The target here is the arginine repressor from the Bacteroidota/Chlorobiota group, a transcription factor that controls arginine metabolism genes; the stretch used may be just one domain of it. The binder is a 65-residue minibinder.

Target sequence: MNSSTGSPNLEMGTTGRNRMNKQQRHVAIKQLITHQVISSQDELCQALEKAGFEVTQATLSRDMKDLGIARVNTSDGLRYVLHVESEERRLAPLIGYEIERIDANETMIVIKTLPGRAQGVAEIIDSKRSPLVLGTLAGDNTIFVTPASVTKVDEVLRFIKSLMSKKTA

Starting binder: SKKKEIYLEEVKDNISDVYEDIEKVRSYVMAEPLGPGNLQLAIEELEFITNQLKLIAKDLKRIKQ

Structure prediction before any mutation:
């Protein structure tokens, strides 16, 4: 196991420090796309290099998926945004920022969230009062979502994903 | 040199990540009973894996240049 991150030289040497470097990179990505008009993954990679983060295109693409970043046409042109990004985002709850992964089997959906965020995400799901969802059970970083019917698992997945990508009107 | 070494090390990590992604796809399709939610997740993950493989090849081409 490489206790350093993907940067072999002097990256801390502990698993905890590797997680902090990834977290720091993710913060940098969010700040860059919020404060600059960045229209391509190459441009974002270059901006990250200037900020001290050497990453491959594959790593950056995975980071953007993990962060829920989309490329959209705006009045400034084509640019990356957090799909939960809004200048008024504290007026609209956006759960996509807090969801790391959604998995499903044939009967249930399992959502992994940022540490400590599962209860808030579950509350948002429950607040929609969707007839597709019987209920949720949240721990610290995991939510179990029970569909109203096993035949509706795909519909529940689409419903949850729509909550992740909603934009403020 | 050093930049190339960093990129190569990260490409190895990217390949390992794709292997883990493939294992997720396998687990989705091996579910019993196999539900439509598992199929949808498998399809979405395969599309992501395909893009990851394209980007890994692009990253290697940059190192070769």

The site begins at a target loop, Glu54 to Thr56, and runs into the helix that follows, where Gln57, Ala58 and Thr59 lead on to two positively charged residues, Arg62 and Lys65. The starting binder covered it with two helices. On helix 1, Glu10 and Asn14 hydrogen-bonded around Thr56 and Thr59, while Asp17 and Asp21 formed salt bridges with Arg62. On helix 2, Glu45 paired with Lys65, Phe48 lay over Arg62 and Lys65, and Gln52, Leu55 and Asp59 covered the stretch from Thr56 to Ala58. Everything below, structures and verdicts alike, was computed from predicted complexes; nothing was measured in a lab. In each round, mutations were tried on the best design so far, which I'll call the baseline.

Round 1 made four mutations on helix 2: Asn38→Gln, Leu41→Lys, Phe48→Leu and Leu55→Lys. Asn38 and Leu41 had no steady contact with the target. Phe48 covered Arg62 and Lys65, and Leu55 sat against Gln57 and Ala58. The quadruple variant was predicted to engage the target far less strongly than the baseline did, so the baseline stood. No reliable binding arrangement came out of the prediction, so there are no new contacts to read. One plausible contributor is Leu55→Lys, which put a charge where a greasy side chain had met Ala58, but the four can't be separated.

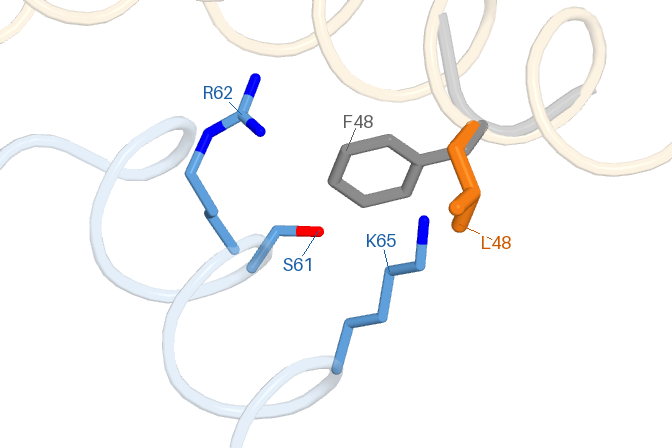
Close-up of Phe48→Leu laid onto the earlier design's pose, with the old side chain in gray, the new one in orange, and target residues Ser61, Arg62 and Lys65 in blue. In every panel, a dashed line is a polar contact in that particular model; only those that persist from model to model count as bonds in the text.

Round 2 was a single mutation, Leu60→Ile, on helix 2. Leu60 had no steady contact with the target. With isoleucine there, the binder was predicted to grip the target about the same, and the baseline was kept. Ile60 made no steady contact either, although the modelled pose shifted somewhat. The two side chains are equally greasy and nearly the same size, so a small effect is unsurprising.

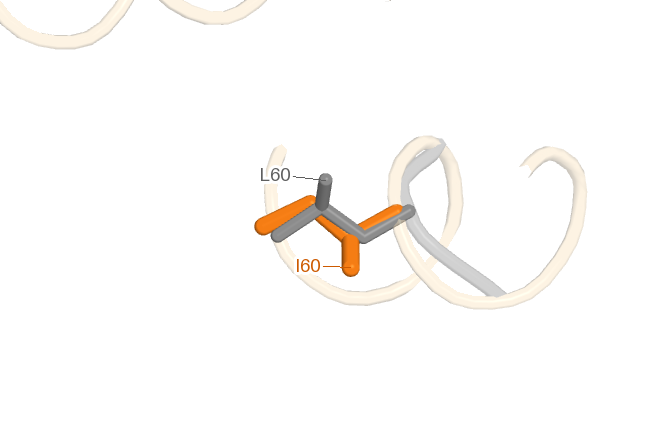
Close-up of Leu60→Ile, with the old binder laid onto the new pose; no target residue is close enough to be drawn.

Round 3 combined Glu10→Ile, Val18→Ala, Asp21→Asn and Glu32→Met. Glu10 was a busy residue on helix 1: it packed against Val55, Thr56 and Thr59 and hydrogen-bonded to Thr59 and the backbone of Thr56. Val18 only grazed Arg62, Asp21 held a salt bridge with Arg62, and Glu32, in the loop between the helices, touched nothing steadily. Together these mutations were predicted to yield a much looser binder, and the baseline stayed. Again the model gave no dependable pose. Isoleucine's side chain can't hydrogen-bond and asparagine carries no charge, so losing those polar links to Thr56, Thr59 and Arg62 probably hurt, though the shares are unknown.

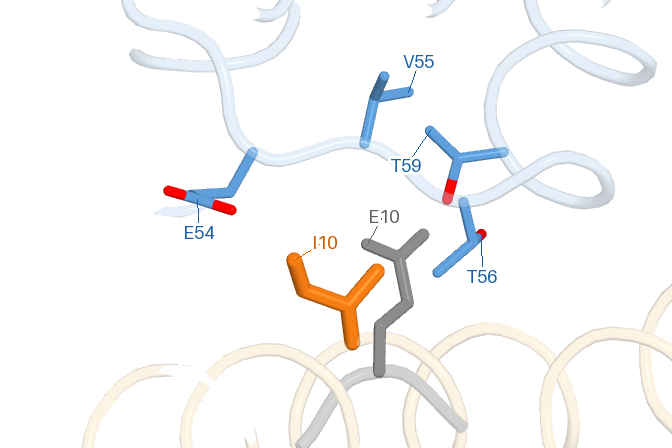
Close-up of Glu10→Ile, with target residues Glu54, Val55, Thr56 and Thr59.

Round 4 brought Val18→Glu, Asn38→Leu, Phe48→Gly and Asp59→Leu. Val18 brushed Arg62, Asn38 was free of the target, and Phe48 covered Arg62 and Lys65. Asp59, near the end of helix 2, packed on Thr56 and hydrogen-bonded to the backbone of Gln57 and Ala58. The complex was predicted to weaken greatly, and the baseline held. There was no trustworthy pose to inspect. Glycine has no side chain to cover Arg62 and Lys65, and leucine can't replace the hydrogen bonds of Asp59; either loss could have contributed.

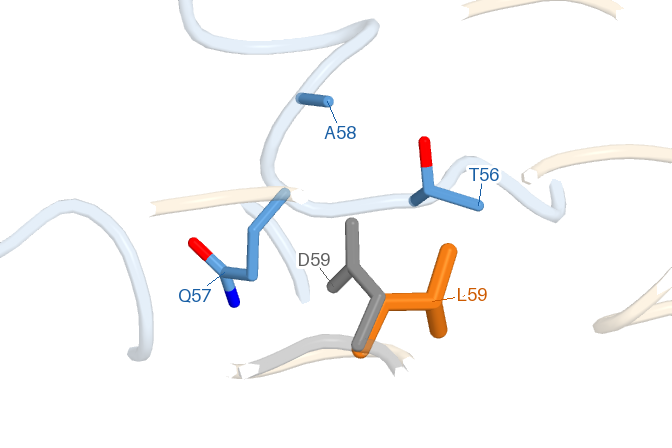
Close-up of Asp59→Leu laid onto the earlier design's pose, with target residues Thr56, Gln57 and Ala58.

Round 5 tested Val18→Ile alone. Val18 sat on helix 1 at the fringe of the interface, just grazing Arg62. Carrying isoleucine, the binder was predicted to bind like the baseline, which was therefore retained. Ile18 grazed Arg62 in the same way. Elsewhere, Glu10 lost its packing on Val55 and its hydrogen bond to the Thr56 backbone, yet the overall verdict barely moved. The extra carbon seems to have found nothing useful to touch.

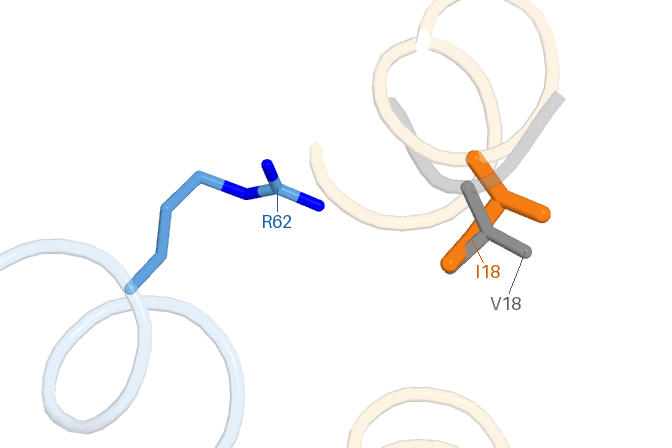
Close-up of Val18→Ile, with target residue Arg62.

Round 6 was Asn51→His, on helix 2. Asn51 made only marginal contact with Ser61 on the target. With histidine in place, predicted binding appeared unaffected, and the baseline carried on. His51 had the same marginal contact with Ser61, despite a shift in the pose. Both side chains are polar, and neither was doing much here.

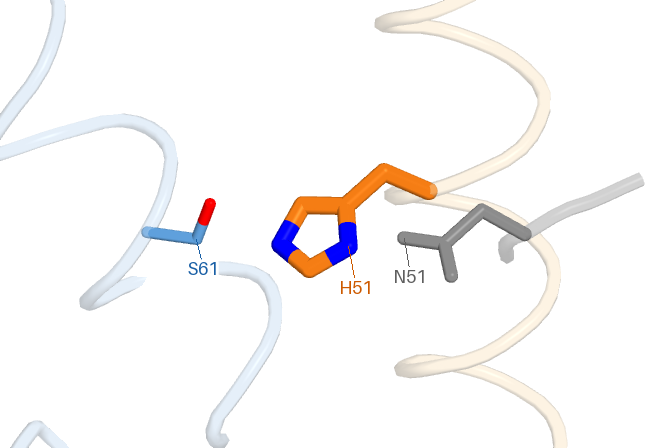
Close-up of Asn51→His, with target residue Ser61.

Round 7 returned to position 10 with Glu10→Gln by itself. Glu10 packed on Val55, Thr56 and Thr59 and hydrogen-bonded to Thr59 and the Thr56 backbone. The glutamine variant was predicted to engage the target more strongly than the baseline did, so Gln10 was carried forward. It now hydrogen-bonded to the backbone of both Glu54 and Thr56 and to the side chains of Thr56 and Thr59, while still packing on Val55 and Thr56. The pose shifted too: Lys3 packed on Glu54 and Tyr7 on Val55, while Gln52 lost its packing on Ala58. The likely reason is charge: glutamine keeps the hydrogen bonding but drops a negative charge that sat close to the target's Glu54.

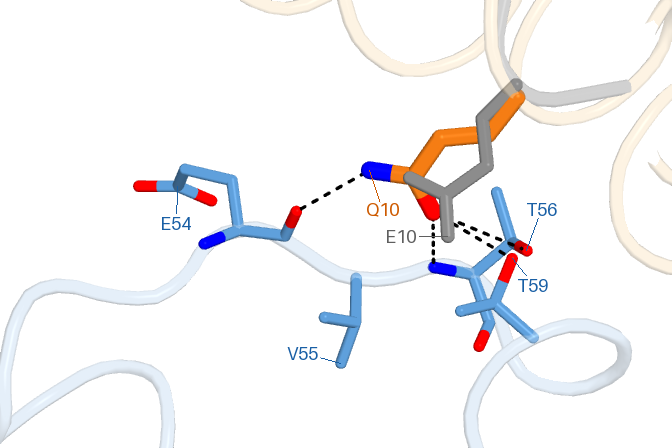
Close-up of Glu10→Gln, with the old binder laid onto the new pose and target residues Glu54, Val55, Thr56 and Thr59.

Round 8 put Lys3→His, Tyr7→Phe, Glu45→Tyr and Leu55→Ile onto the new baseline. Lys3 formed salt bridges with Glu49 and Glu54. Tyr7 hydrogen-bonded to Glu54 and packed on Glu54, Val55 and Thr56. Glu45 paired with Lys65, and Leu55 covered Gln57 and Ala58. With all four, the binder was predicted to grip the target far worse, and the baseline remained. His3 kept just a hydrogen bond to Glu54, Phe7 touched only Thr56, and Tyr45 touched nothing steadily. Ile55 kept the contacts of Leu55, so it looks the least suspect. Gln52 also lost its hydrogen bond to Arg62, and Asp59 its packing on Thr56. The loss of charge pairing at positions 3 and 45 is a reasonable suspect.

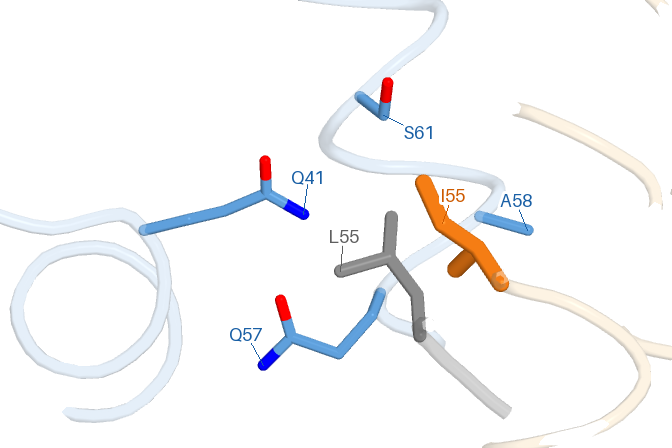
Close-up of Leu55→Ile, with target residues Gln41, Gln57, Ala58 and Ser61.

Round 9 was Pro36→Leu, at the start of helix 2. Pro36 had no steady contact with the target. The change was predicted to yield a binder equivalent to the baseline, which stayed in place. Leu36 made no steady contact, though the pose shifted and Tyr7 picked up a hydrogen bond to Glu49. With position 36 off the interface in both models, a neutral result fits.

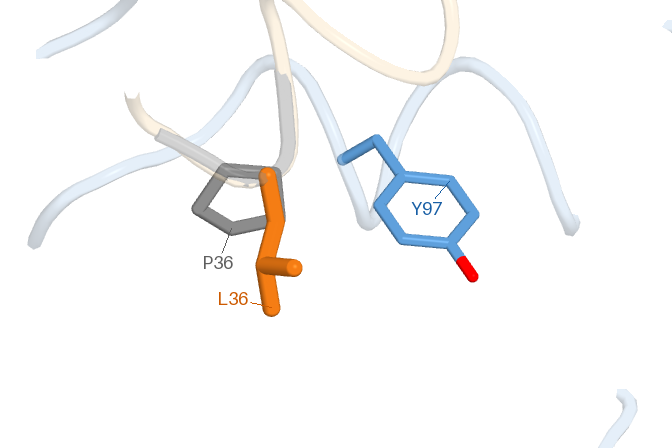
Close-up of Pro36→Leu, with the old binder laid onto the new pose and target residue Tyr97.

Round 10 isolated Phe48→Leu. Phe48 lay across both Arg62 and Lys65. Owing to this one mutation, the complex was predicted to weaken, plainly though not drastically, and phenylalanine was kept. Leu48 reached only Lys65, and the nearby salt bridge from Glu45 to Lys65 disappeared; a new hydrogen bond from Asn51 to Ser61 didn't make up for it. The simplest reading is size: leucine is too small to cover both of those long, charged side chains.

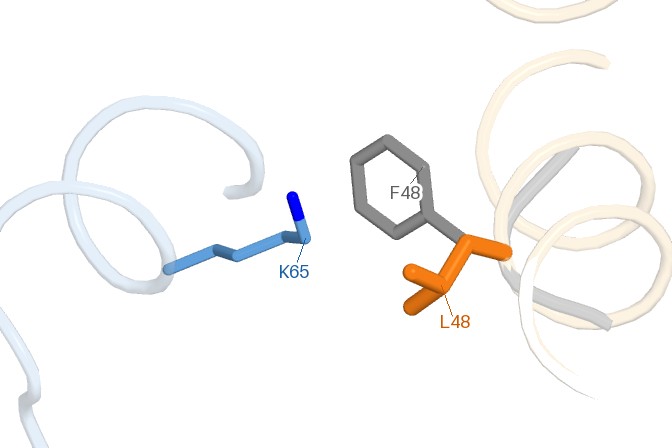
Close-up of Phe48→Leu, with the old binder laid onto the new pose and target residue Lys65.

Round 11 changed Lys3→Glu, Ile6→Ala, Tyr7→Glu and Leu41→Val. Lys3 bridged Glu49 and Glu54, Ile6 grazed Glu54, Tyr7 bonded to Glu54 and packed on Glu54, Val55 and Thr56, and Leu41 was not in steady contact. Carrying these, the binder was predicted to bind worse than the baseline, which was retained. Glu3 and Ala6 lost the target, Glu7 only skimmed Thr56, and Asp59 let go of Gln57 and Ala58. Asp13 gained a hydrogen bond to the target's Asn18. Bringing two negative charges up to Glu49 and Glu54 probably caused repulsion, though the effect belongs to the group.

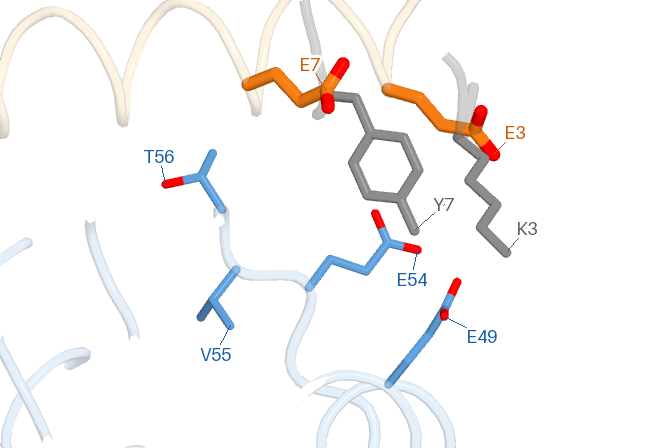
Close-up of Tyr7→Glu and Lys3→Glu, with target residues Glu49, Glu54, Val55 and Thr56.

Round 12 combined Glu9→Leu, Phe48→Asn, Gln52→Glu and Lys58→Arg. Glu9 skimmed Thr14 and Asn18 on the target. Phe48 covered Arg62 and Lys65, Gln52 hydrogen-bonded to Arg62 and the Ala58 backbone, and Lys58 paired with Asp42. Predicted binding appeared sharply diminished, so the baseline stood. Arg58 preserved its salt bridge and Glu52 formed a new one with Arg62, but Glu52 gave up the bond to Ala58. Asn48 kept only a hydrogen bond to Lys65, Leu9 lost its slight contact, and Glu45 let go of Lys65. Replacing a broad aromatic ring with a small polar group at position 48 likely cost coverage.

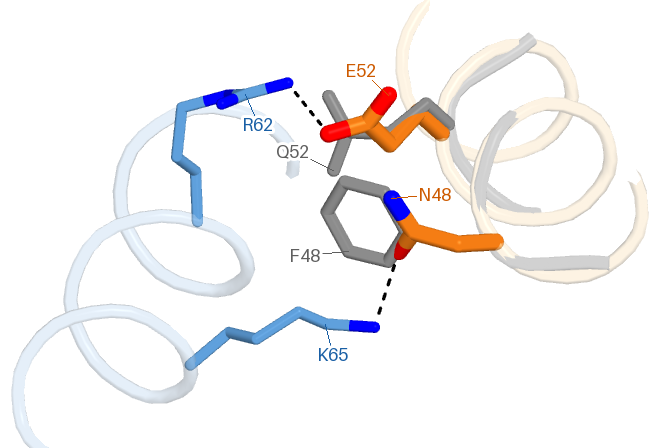
Close-up of Phe48→Asn and Gln52→Glu, with the old binder laid onto the new pose and target residues Arg62 and Lys65.

Round 13 tried Glu9→Leu, Asp21→Asn, Asn51→Tyr and Gln52→Arg. Glu9 grazed Thr14 and Asn18, Asp21 held its salt bridge with Arg62, Asn51 grazed Ser61, and Gln52 bonded to Arg62 and the Ala58 backbone. This variant was predicted to engage the target far less strongly than the baseline did, and nothing was carried forward. The model offered no dependable pose. Gln52→Arg placed a positive charge near the target's own Arg62 just as Asp21→Asn removed a negative one, which is a likely problem.

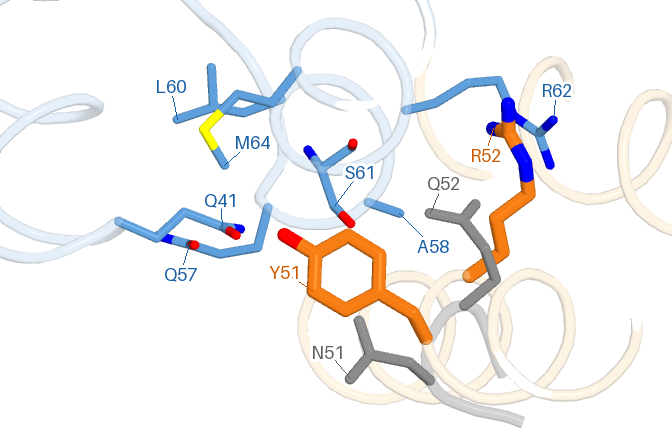
Close-up of Asn51→Tyr and Gln52→Arg laid onto the earlier design's pose, with target residues including Gln57, Ala58, Ser61 and Arg62.

Round 14 made Ile6→Leu, Glu9→Pro, Glu45→Phe and Phe48→Glu. Ile6 brushed Glu54, Glu9 brushed Thr14 and Asn18, Glu45 paired with Lys65, and Phe48 covered Arg62 and Lys65. With this set, the binder was predicted to grip the target much worse, and the baseline stayed. Yet several contacts looked fine: Leu6 packed on Glu54, Phe45 on Leu94, and Glu48 formed a salt bridge with Lys65. Tyr28 and Asn51 gained hydrogen bonds to Glu98 and Ser61, and Gln52 packed on Arg62. On the other side, Pro9 touched nothing and Lys3 lost its packing on Glu54. The contacts don't account for so large a drop; proline inside helix 1, where it tends to disrupt the helix, is one possible cause.

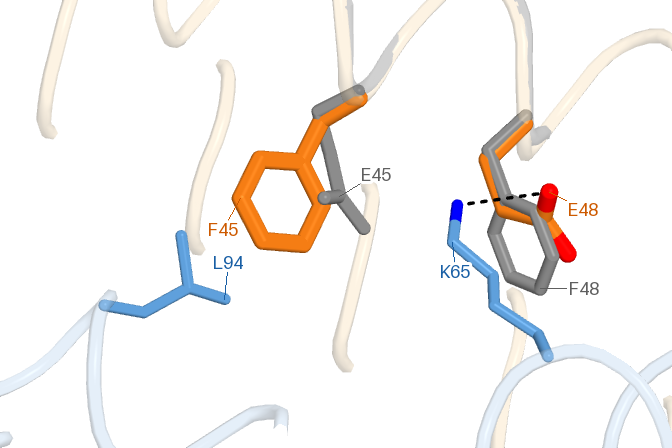
Close-up of Phe48→Glu and Glu45→Phe, with the old binder laid onto the new pose and target residues Lys65 and Leu94.

Round 15 combined Asn14→Gly, Glu44→Ser, Leu55→Ile and Asp59→Glu. Asn14 hydrogen-bonded to Thr56 and Thr59 and packed on Ala58. Glu44 was free of the target, Leu55 covered Gln57 and Ala58, and Asp59 packed on Thr56 and Gln57 while bonding to the backbone of Gln57 and Ala58. These were predicted to yield a much looser binder, so the baseline was kept. Ile55 and Glu59 largely preserved the old contacts, and Glu59 even added a hydrogen bond to Thr56. Gly14 touched nothing, Tyr7 lost Val55, and Gln52 lost its bond to Arg62. The missing side chain at position 14 is the clearest local loss, though not a proven cause.

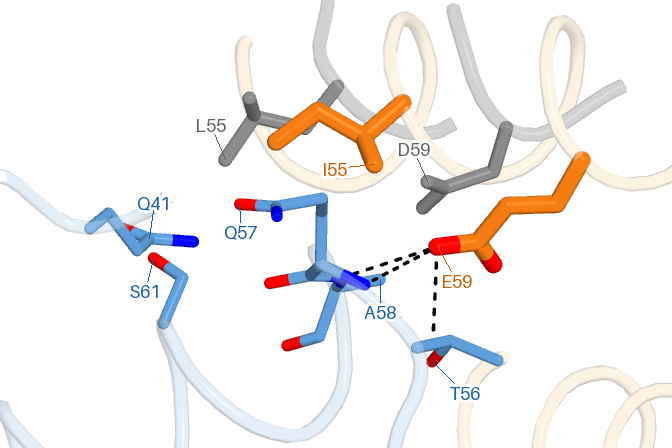
Close-up of Asp59→Glu and Leu55→Ile, with target residues Gln41, Thr56, Gln57, Ala58 and Ser61.

Round 16 was Glu20→Lys alone. Glu20, on helix 1, had no steady contact with the target. Owing to this mutation the complex was predicted to stay as intact as before, and the baseline was unchanged. Lys20 also had no steady contact. Even a full charge reversal seems to matter little when the side chain is away from the interface.

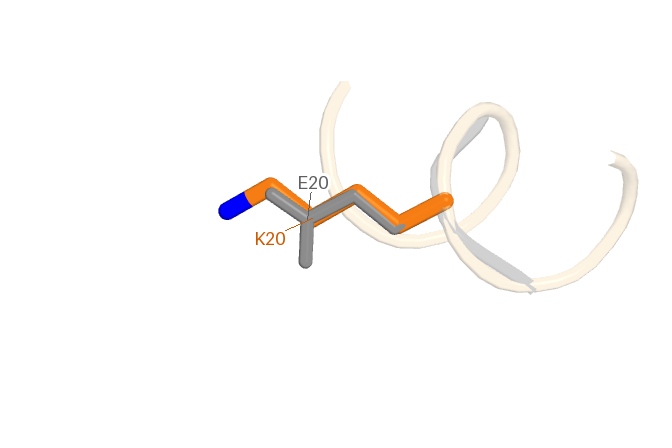
Close-up of Glu20→Lys, with the old binder laid onto the new pose; no target residue is close enough to be drawn.

Round 17 put together Ile6→Glu, Asp17→Glu, Phe48→Glu and Leu55→Val. Ile6 grazed Glu54, Asp17 packed on and formed a salt bridge with Arg62, Phe48 covered Arg62 and Lys65, and Leu55 sat on Gln57 and Ala58. Carrying all four, the binder was predicted to bind far worse than the baseline, which held. With no reliable pose, the cause stays open. Ile6→Glu did bring a negative charge towards the target's Glu54, which is unlikely to have helped.

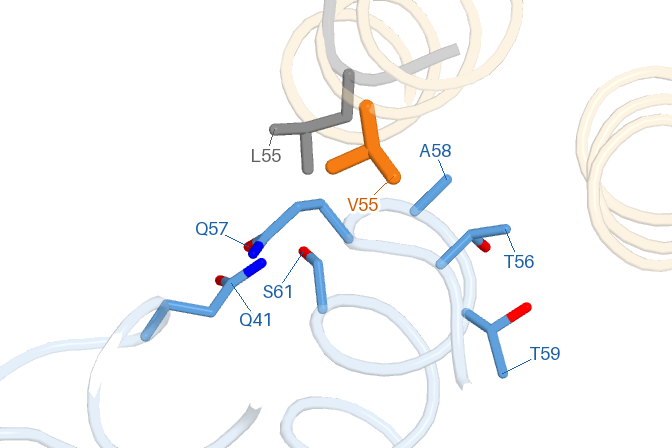
Close-up of Leu55→Val laid onto the earlier design's pose, with target residues including Gln57, Ala58 and Thr59.

Round 18 combined Asn14→Gln, Asp17→Tyr, Gly37→Ala and Lys64→Ala. Asn14 bonded to Thr56 and Thr59 and packed on Ala58, and Asp17 packed on and paired with Arg62. Gly37, early in helix 2, and Lys64, near the binder's end, had no steady contact. In the presence of these mutations, predicted binding appeared enhanced, and all four were carried forward. Gln14 now packed on Ala58, Thr59 and Arg62 and hydrogen-bonded to Arg62. Tyr17 gave up the salt bridge but still packed on Arg62. Ala37 packed on Glu98 and Arg117, with its backbone hydrogen-bonded to Glu98, while Ala64 stayed clear. The pose moved, so that Gln10 packed on Thr59, Pro33 on Pro115, and Glu44 paired with Arg90; Gln52 lost its bond to Arg62. The wider contact area probably helped, but no single mutation can be credited.

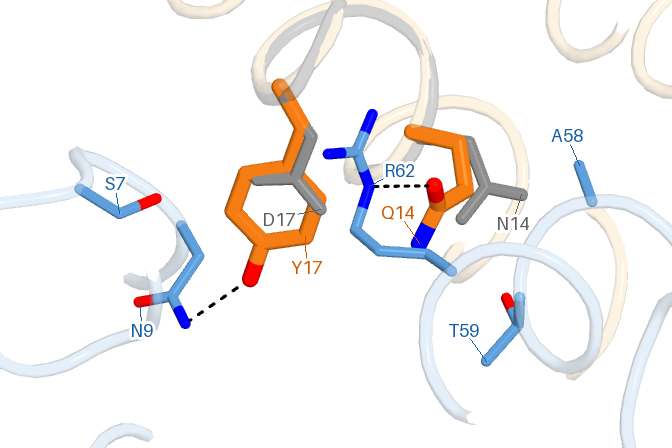
Close-up of Asn14→Gln and Asp17→Tyr, with the old binder laid onto the new pose and target residues including Ala58, Thr59 and Arg62.

Round 19 repeated Pro36→Leu on this new baseline. In the shifted pose Pro36 did have work to do, packing on Leu94 and Tyr97. The leucine variant was predicted to engage the target as strongly as the baseline did, and proline was kept. Leu36 swapped that packing for a backbone hydrogen bond to Glu98, while Pro33 lost Pro115 and Ala37 lost Arg117. The gain and the losses may roughly cancel.

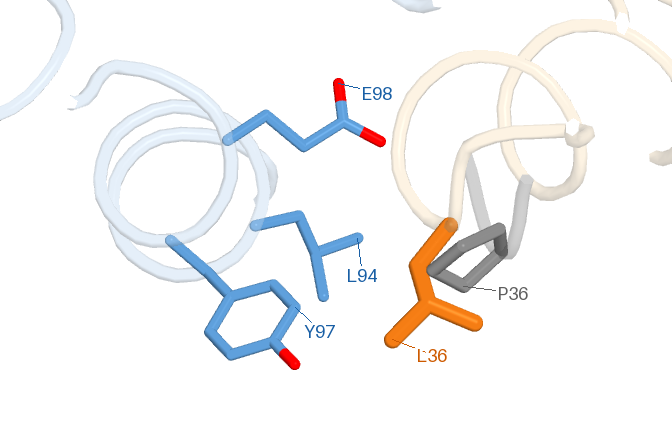
Close-up of Pro36→Leu, with target residues Leu94, Tyr97 and Glu98.

The best design overall was therefore the one from round 18, carrying Glu10→Gln, Asn14→Gln, Asp17→Tyr, Gly37→Ala and Lys64→Ala. It was predicted to bind far better than the starting binder, with a confidently modelled interface.

Final binder: SKKKEIYLEQVKDQISYVYEDIEKVRSYVMAEPLGPANLQLAIEELEFITNQLKLIAKDLKRIAQ

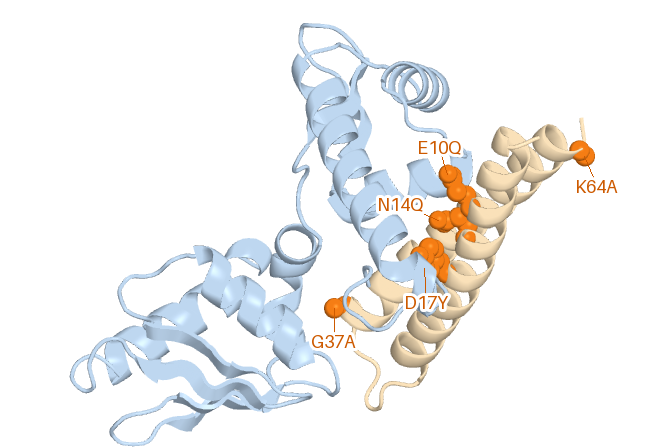
The whole final complex, with the target in pale blue, the binder in pale orange, and the side chains that differ from the start shown as orange spheres.

So what does this target want from a binder? The predictions favor a polar, uncharged side chain at position 10, able to hydrogen-bond around Glu54, Thr56 and Thr59. That is the best-supported gain, because Glu10→Gln was tested alone. They also favor a large aromatic at position 48 to cover Arg62 and Lys65: leucine alone was worse there, and glycine, asparagine and glutamate appeared only in groups that failed.

The other lessons are softer, since they rest on combined mutations. Near Glu49 and Glu54, a positive charge at position 3 and a tyrosine at position 7 look worth keeping, and extra negative charge there looks risky. Around Arg62 and Lys65, acids at positions 21 and 45 fit the target's charge. Position 17 seems to tolerate trading its acid for tyrosine, at least alongside Gln14 and with Asp21 still in place. Gln52 and Asp59 hold the backbone around Gln57 and Ala58, and a greasy residue at 55 covers the same stretch. Isoleucine kept those contacts at 55, but only in groups that failed, so leucine remains the safer choice. At position 37, alanine came with new contacts to Glu98 and Arg117, its own share unknown.

Positions 18, 20, 36, 51 and 60 each accepted a single swap with little predicted change, so they are poor places to look for big gains, though that doesn't make every residue safe there. Above all, the predictions advise against losing the hydrogen bonds around Thr56, stripping away the cover over Arg62 and Lys65, or changing several contact residues at once, which usually went badly and hid the reason.